# Editing a minibinder against a NifB/NifX family protein

The target is a NifB/NifX family molybdenum-iron cluster-binding protein from Candidatus Hadarchaeum sp.

Target sequence: MAKVKIAIATDGRKGLGDEVAEHFAKAETFTIVTIEGKKAHVEIMENPAAKLLKGRGPTVVRLLRDNGVNTVVAGGFGSGSLALLRQGGFCVARVQPKVKVSEVIRSELYKNTF

Starting binder sequence: SPEPRPHTLDLSMLRQPRPSAAEVIREVVRENPGMSFDFLLGAAELFSPDPPREIERAVRRYFERLAQ

Computed backbone of the complex, before any changes:
């Protein structure tokens, strides 16, 4: 049974109605969408690294790995964070800020059905 | 409860003739009681091709009925 766990950087708690945050590691939250079979589960995770002055990227990447995330979506990524994500084997997608989470998920579902 | 449960969406709604916002709302709230306005709006936007204003109106209508 295939399982995809997507972390979308967001600055709110609106779930599927939220918008993608501009910066990966500074995002206030991550909207976590787990796709398993014909079901999708949506939850919101606080980003404790958003308050850090240093080490945001390494902290966020570790957090997401520990939570079984394999795909990350944000408006932008710092070069250090991007390098860590790629070294960790994450799929990484950059989208325009303000795109809705629902739009991101619809696009991902079409990719996975092909 | 102090920690909200993950919301669960039935992806089979993507494979049928696209449902109206009202149909999506009916199905989603059955599985997810207590879903917030914004979550429900996003779920309806995910599955329904209805215009954004019609989707928003349908969600507001649902919450208005709950208040009665």
């Amino acid at each position: 049974m295939a399982k995809v766990k997507i972390a979308i950087a967001t600055d709110g708690r609106k779930g599927l109605g939220d918008e993608v945050a501009e910066h990966f590691a500074k995002a206030e939250t991550f909207t976590i969408v787990t796709i398993e079979g014909k079901k999708a589960h949506v939850e919101i995770m606080e980003n404790p690294a958003a308050k850090l002055l240093k080490g945001r990227g390494p902290t966020v990447v570790r957090l997401l790995r520990d939570n079984g995330v394999n795909t990350v979506v944000a408006g932008g990524f710092g070069s250090g964070s991007l390098a860590l994500l790629r070294q960790g084997g994450f799929c990484v997608a950059r989208v325009q800020p303000k795109v809705k989470v629902s739009e991101v998920i619809r696009s991902e579902l079409y990719k996975n059905t092909f | 409860s102090p920690e909200p449960r993950p919301h669960t969406l039935d992806l089979s709604m993507l494979r049928q003739p696209r449902p109206s916002a009202a149909e999506v709302i009916r199905e989603v709230v059955r599985e997810n009681p207590g879903m917030s306005f914004d979550f429900l709006l996003g779920a309806a936007e995910l599955f329904s091709p209805d215009p954004p204003r019609e989707i928003e109106r349908a969600v507001r209508r649902y919450f208005e009925r709950l208040a009665q």

All structures and effects on binding described here are computed, and none has been measured in an experiment.

1. Q: Is E45D+L46K a favourable change for binding? A: No, it is predicted to be strongly unfavourable. On the binder's second helix, E45 forms a salt bridge with target K100, while L46 rests against target I105 and R106. Aspartate shortens the acid's reach, and lysine brings charge to a greasy contact. Either could hurt, but the variant has no reliable docked position to inspect, and the starting design stays.

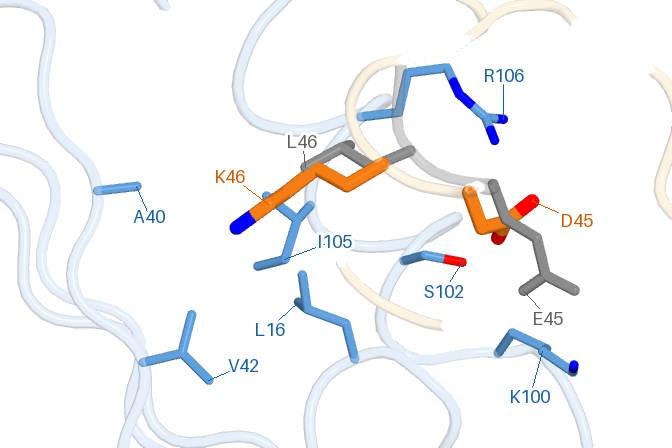
E45D+L46K laid onto the earlier design's pose near target K100, I105 and R106, with old side chains gray, new ones orange and target residues blue. Throughout, dashed lines are the polar contacts of just the one model drawn; the text goes by what most predictions agree on, which may be fewer bonds.

2. Q: Is the P6E+A43L variant predicted to be the better binder? A: No, it is predicted to be far worse. The binder's loop residue P6 lies against target E43, and A43, in its second helix, only grazes target L16. A new glutamate might repel target E43, and leucine might crowd the helix. The modelled docking becomes uncertain, and this pair alone cannot assign the blame.

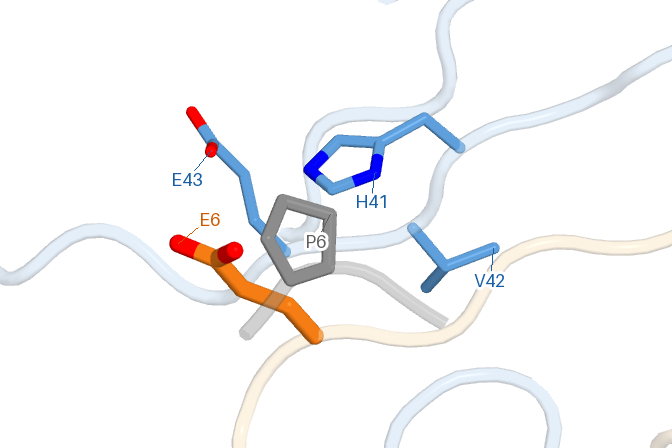
P6E beside target H41, V42 and E43.

3. Q: Briefly, P6H and binding? A: The prediction improves, and P6H is carried forward. Histidine keeps proline's contact with target E43 and adds target H41, plausibly because its polar ring suits both neighbours. Nearby, binder T8 shifts its packing from target H41 to K39, and binder L9 loses touch with target L16.

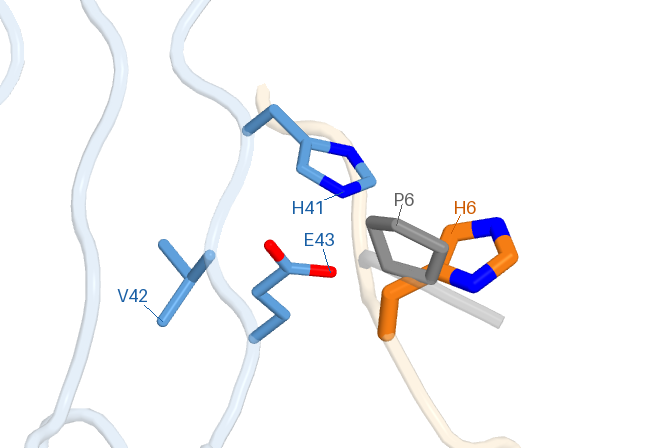
P6H with target H41, V42 and E43.

4. Q: Could E45Q be a favourable change to the best design so far? A: No, predicted binding is much worse. Binder E45 makes a salt bridge with target K100, a hydrogen bond to target S102 and a backbone hydrogen bond to target R106. Glutamine keeps only the backbone bond. Since the two side chains are nearly the same size, the negative charge is probably what matters.

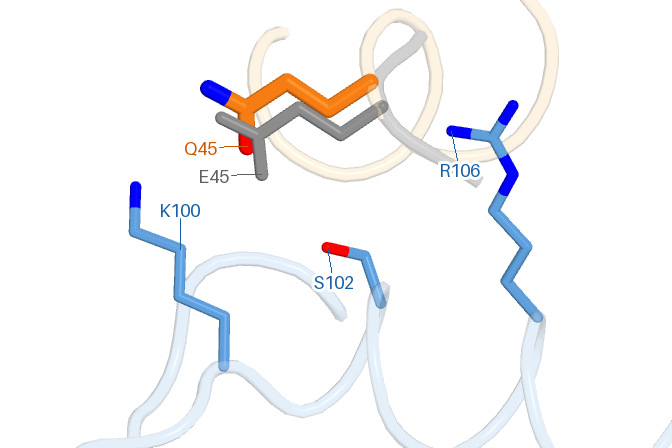
E45Q among target K100, S102 and R106.

5. Q: Is the D38N variant expected to bind better? A: No, it is expected to bind far worse. D38, in the binder's second helix, sits against target K14, and with asparagine the binder cannot be placed with confidence. An acid beside a lysine may supply useful attraction even without a salt bridge, and a neutral amide would give that up.

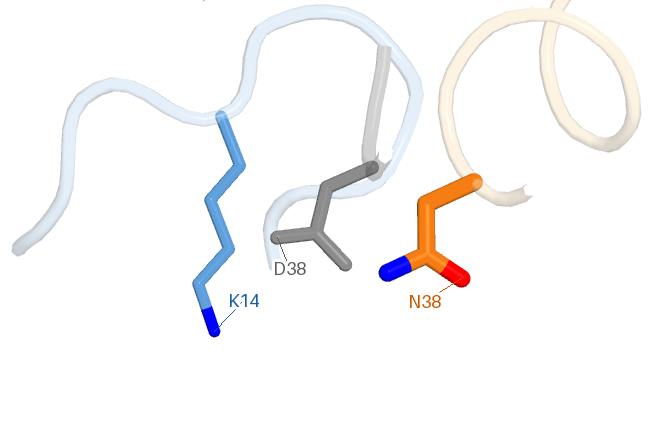
D38N next to target K14.

6. Q: In short, what does A43P+E45T do to binding? A: It is predicted to impair it severely. Threonine lacks the charge and length with which binder E45 engages target K100 and S102. Proline, replacing an alanine that brushes target L16, tends to break helices. Both are plausible causes, though no dependable complex emerges to help separate them.

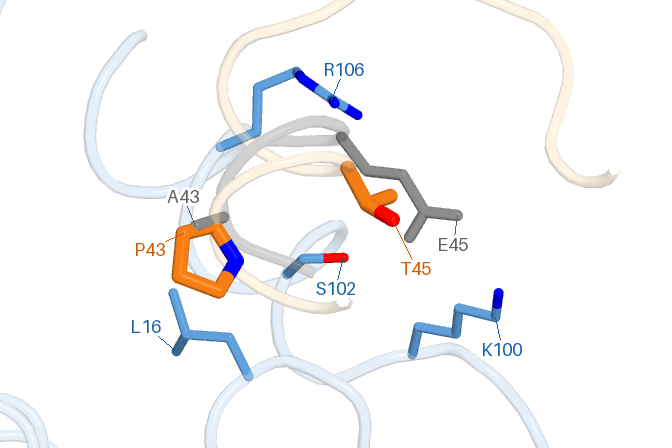
A43P+E45T with target L16, K100, S102 and R106.

7. Q: Would L41Y be favourable for binding the target? A: No, it is computed to be very unfavourable. Binder L41, on the second helix, makes only glancing contact with target K100, yet tyrosine leaves the binding arrangement unresolved. That faint contact does not explain so large a loss. Perhaps the ring disturbs the binder's own packing.

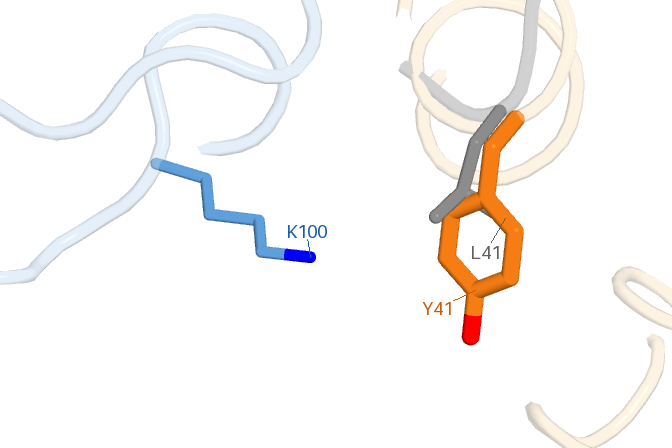
L41Y near target K100.

8. Q: Does F47L make a better predicted binder? A: No, a far worse one. Neither phenylalanine nor leucine holds a consistent target contact from this second-helix position, so the contacts offer no explanation. The aromatic ring may help support the binder's shape.

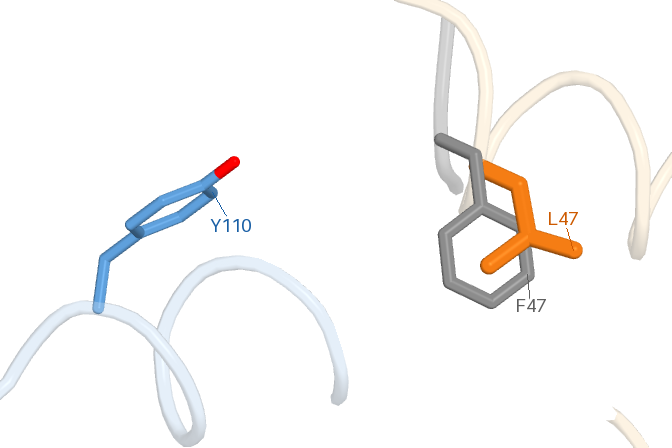
F47L shown with target Y110.

9. Q: Briefly, L14A and binding? A: Predicted binding falls sharply. L14 reaches from a binder loop to target L109, a pairing of two hydrophobic side chains. Alanine is probably too short to cover that surface, and the variant finds no convincing seat on the target.

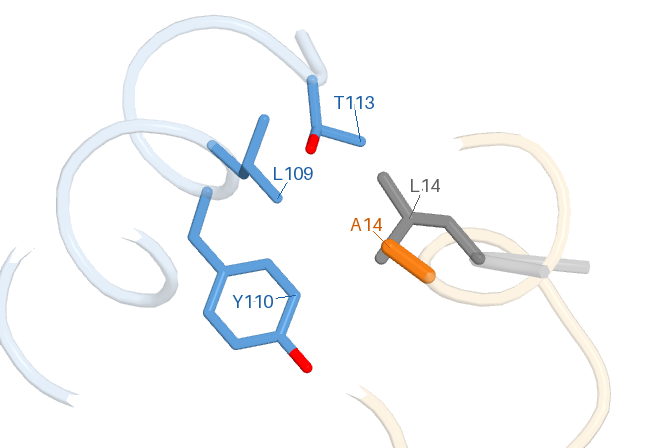
L14A beside target L109, Y110 and T113.

10. Q: Is A43L on its own a favourable change? A: No, it is predicted to be highly unfavourable. Binder A43 only skims target L16, and with leucine the docking is again uncertain. This edit is thus damaging without P6E, whose own effect remains unknown. Together with the proline variant, it suggests a site suited to a small, helix-friendly residue.

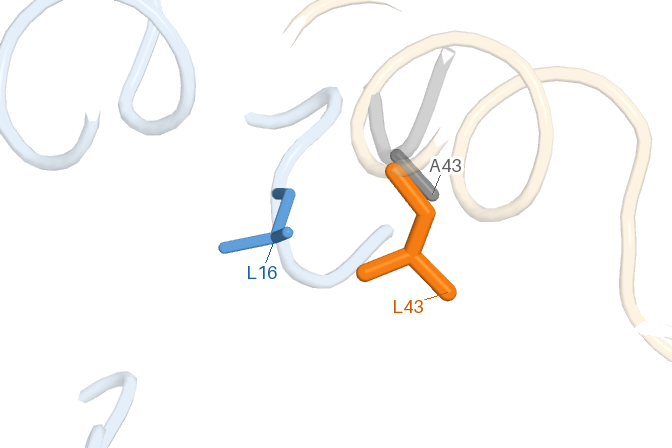
A43L near target L16.

11. Q: Is the L46I variant predicted to be the better binder? A: Yes, and L46I joins P6H in the best design so far. Isoleucine retains leucine's contacts with target I105 and R106 and adds target L16 and S102. Branching closer to the backbone seems to fit this largely hydrophobic patch better. Elsewhere, binder D10 and E31 gain salt bridges with target K39, and binder F47 now meets target L109.

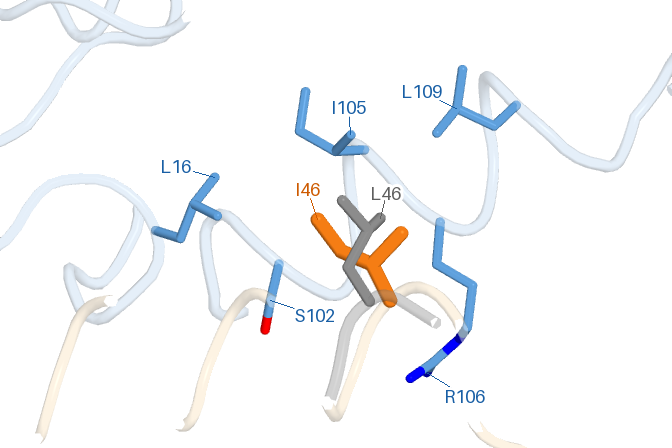
L46I among target L16, S102, I105, R106 and L109.

12. Q: How does H7F+D38Y affect binding? A: It greatly weakens predicted binding. On the binder's strand, F7 keeps histidine's backbone hydrogen bond with target V42 and adds packing against target L16 and V42. Binder Y38 still touches target K14, but without aspartate's charge. Binder R15 gains contact with target F114, while three links disappear: binder T8's hydrogen bond to target H41, binder D10's salt bridge with target K39, and binder F39's contact with target L16. The losses may outweigh the new packing, though neither edit is tested alone.

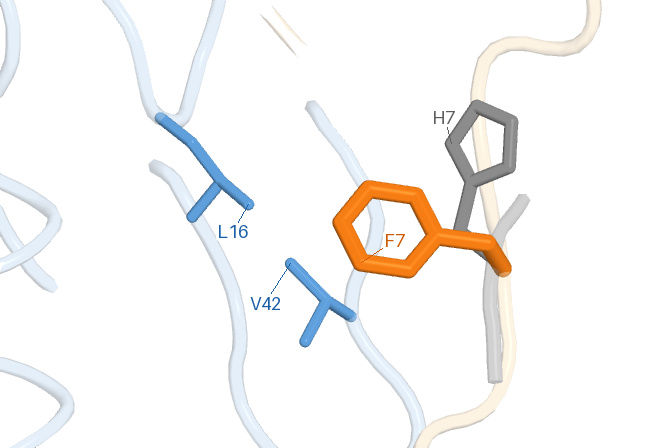
H7F with target L16 and V42.

13. Q: Does L14M count as a favourable change? A: Yes, it is predicted to be favourable, and it is kept. In the best design so far, binder L14 touches target L109 and Y110. Methionine touches the same pair, while binder L11 loses its packing against target A40, so the contacts do not explain the gain. A longer, flexible side chain may settle more comfortably on a surface that alanine would leave uncovered.

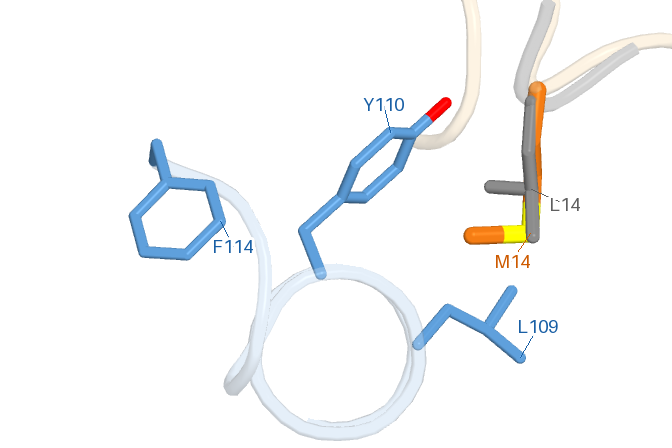
L14M beside target L109, Y110 and F114.

14. Q: Is L11Q expected to give the better binder? A: No, it is expected to be much worse. The binder's loop residue L11 makes a backbone hydrogen bond with target K38 and nestles against target K38, K39 and L109. With glutamine, no trustworthy bound arrangement appears. A polar amide is probably a poor match for a leucine and the hydrocarbon stems of two lysines.

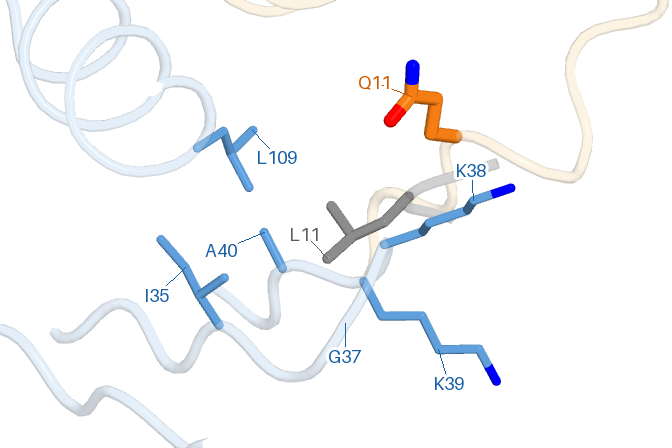
L11Q among target I35, K38, K39, A40 and L109.

15. Q: Briefly, R5N+F39M and binding? A: Predicted binding improves greatly, and both edits are carried forward. On the binder's second helix, F39 contacts target L16 and V42, and methionine extends that to target G15 and I44. Binder L9 also gains packing with target V42, and binder D38 a backbone hydrogen bond with target G17. Binder loop position 5 only brushes the target before and after. The contacts suggest that flexible methionine lets the helix seat more closely, but no variant separates its effect from that of R5N.

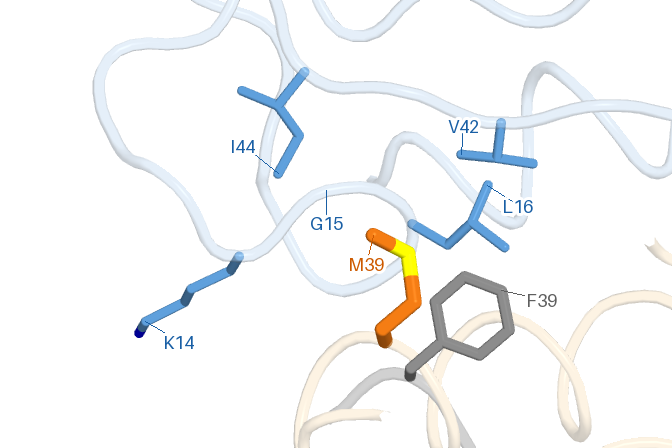
F39M with target K14, G15, L16, V42 and I44.

16. Q: Is H6S+M39D favourable for binding? A: No, it is predicted to be strongly unfavourable, and neither edit is kept. Serine reduces binder H6's packing against target H41 to a faint touch. Aspartate trades binder M39's broad packing for a hydrogen bond to the backbone of target L16. Binder H7 gains a backbone hydrogen bond to target H41, but binder T8 and L9 lose packing, and binder D38 loses its bond with target G17. Charge on a hydrophobic patch is a likely cost, although H6S may contribute.

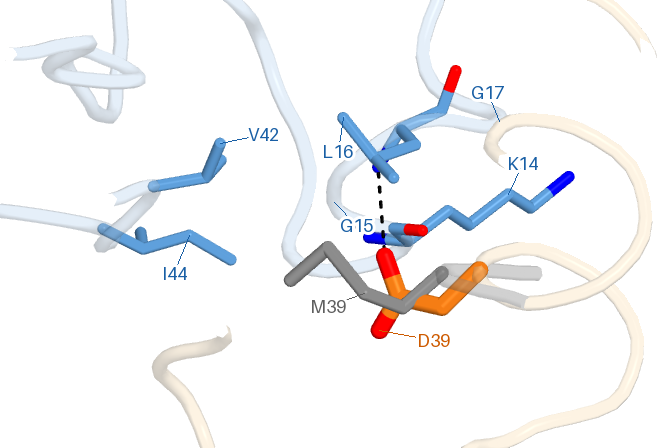
M39D with target G15, L16, G17, V42 and I44.

The best design overall is variant 15, which carries R5N+P6H+L14M+F39M+L46I. It is predicted to bind far better than the start, and its interface is modelled with confidence.

Final binder sequence: SPEPNHHTLDLSMMRQPRPSAAEVIREVVRENPGMSFDMLLGAAEIFSPDPPREIERAVRRYFERLAQ

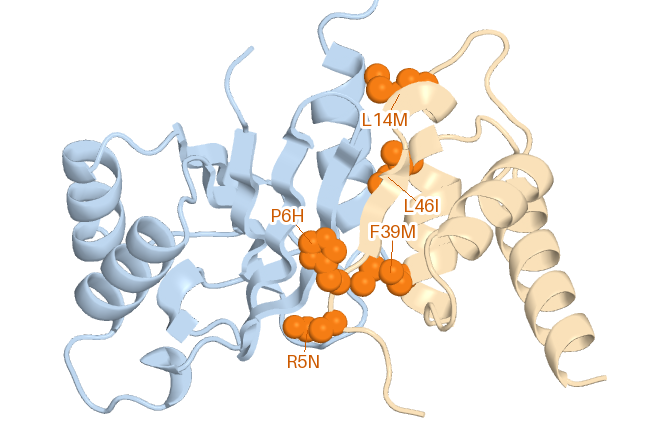
The whole final complex, with the target pale blue, the binder pale orange and the side chains that differ from the start as orange spheres.

The predictions favour a binder that pairs backbone to backbone with the target, through binder H7, L9 and L11 and target V42, A40 and K38. Polar side chains line this stretch, with binder H6 and T8 meeting target H41 and binder D10 pairing with target K39. In the following loop, they favour sizeable hydrophobic residues against target L109: leucine at binder position 11 and methionine at 14.

On the binder's second helix, the favoured design has methionine at 39, over target L16, V42 and I44, and isoleucine at 46, against target L16 and I105. Two acids flank them, binder D38 beside target K14 and binder E45 beside target K100.

The predictions argue against neutralizing either acid, shrinking binder position 14 or making position 11 polar. Paired edits also caution, less directly, against charge at binder positions 39 and 46. Binder L41, A43 and F47 look best left alone, since a residue with little target contact can still be costly to replace.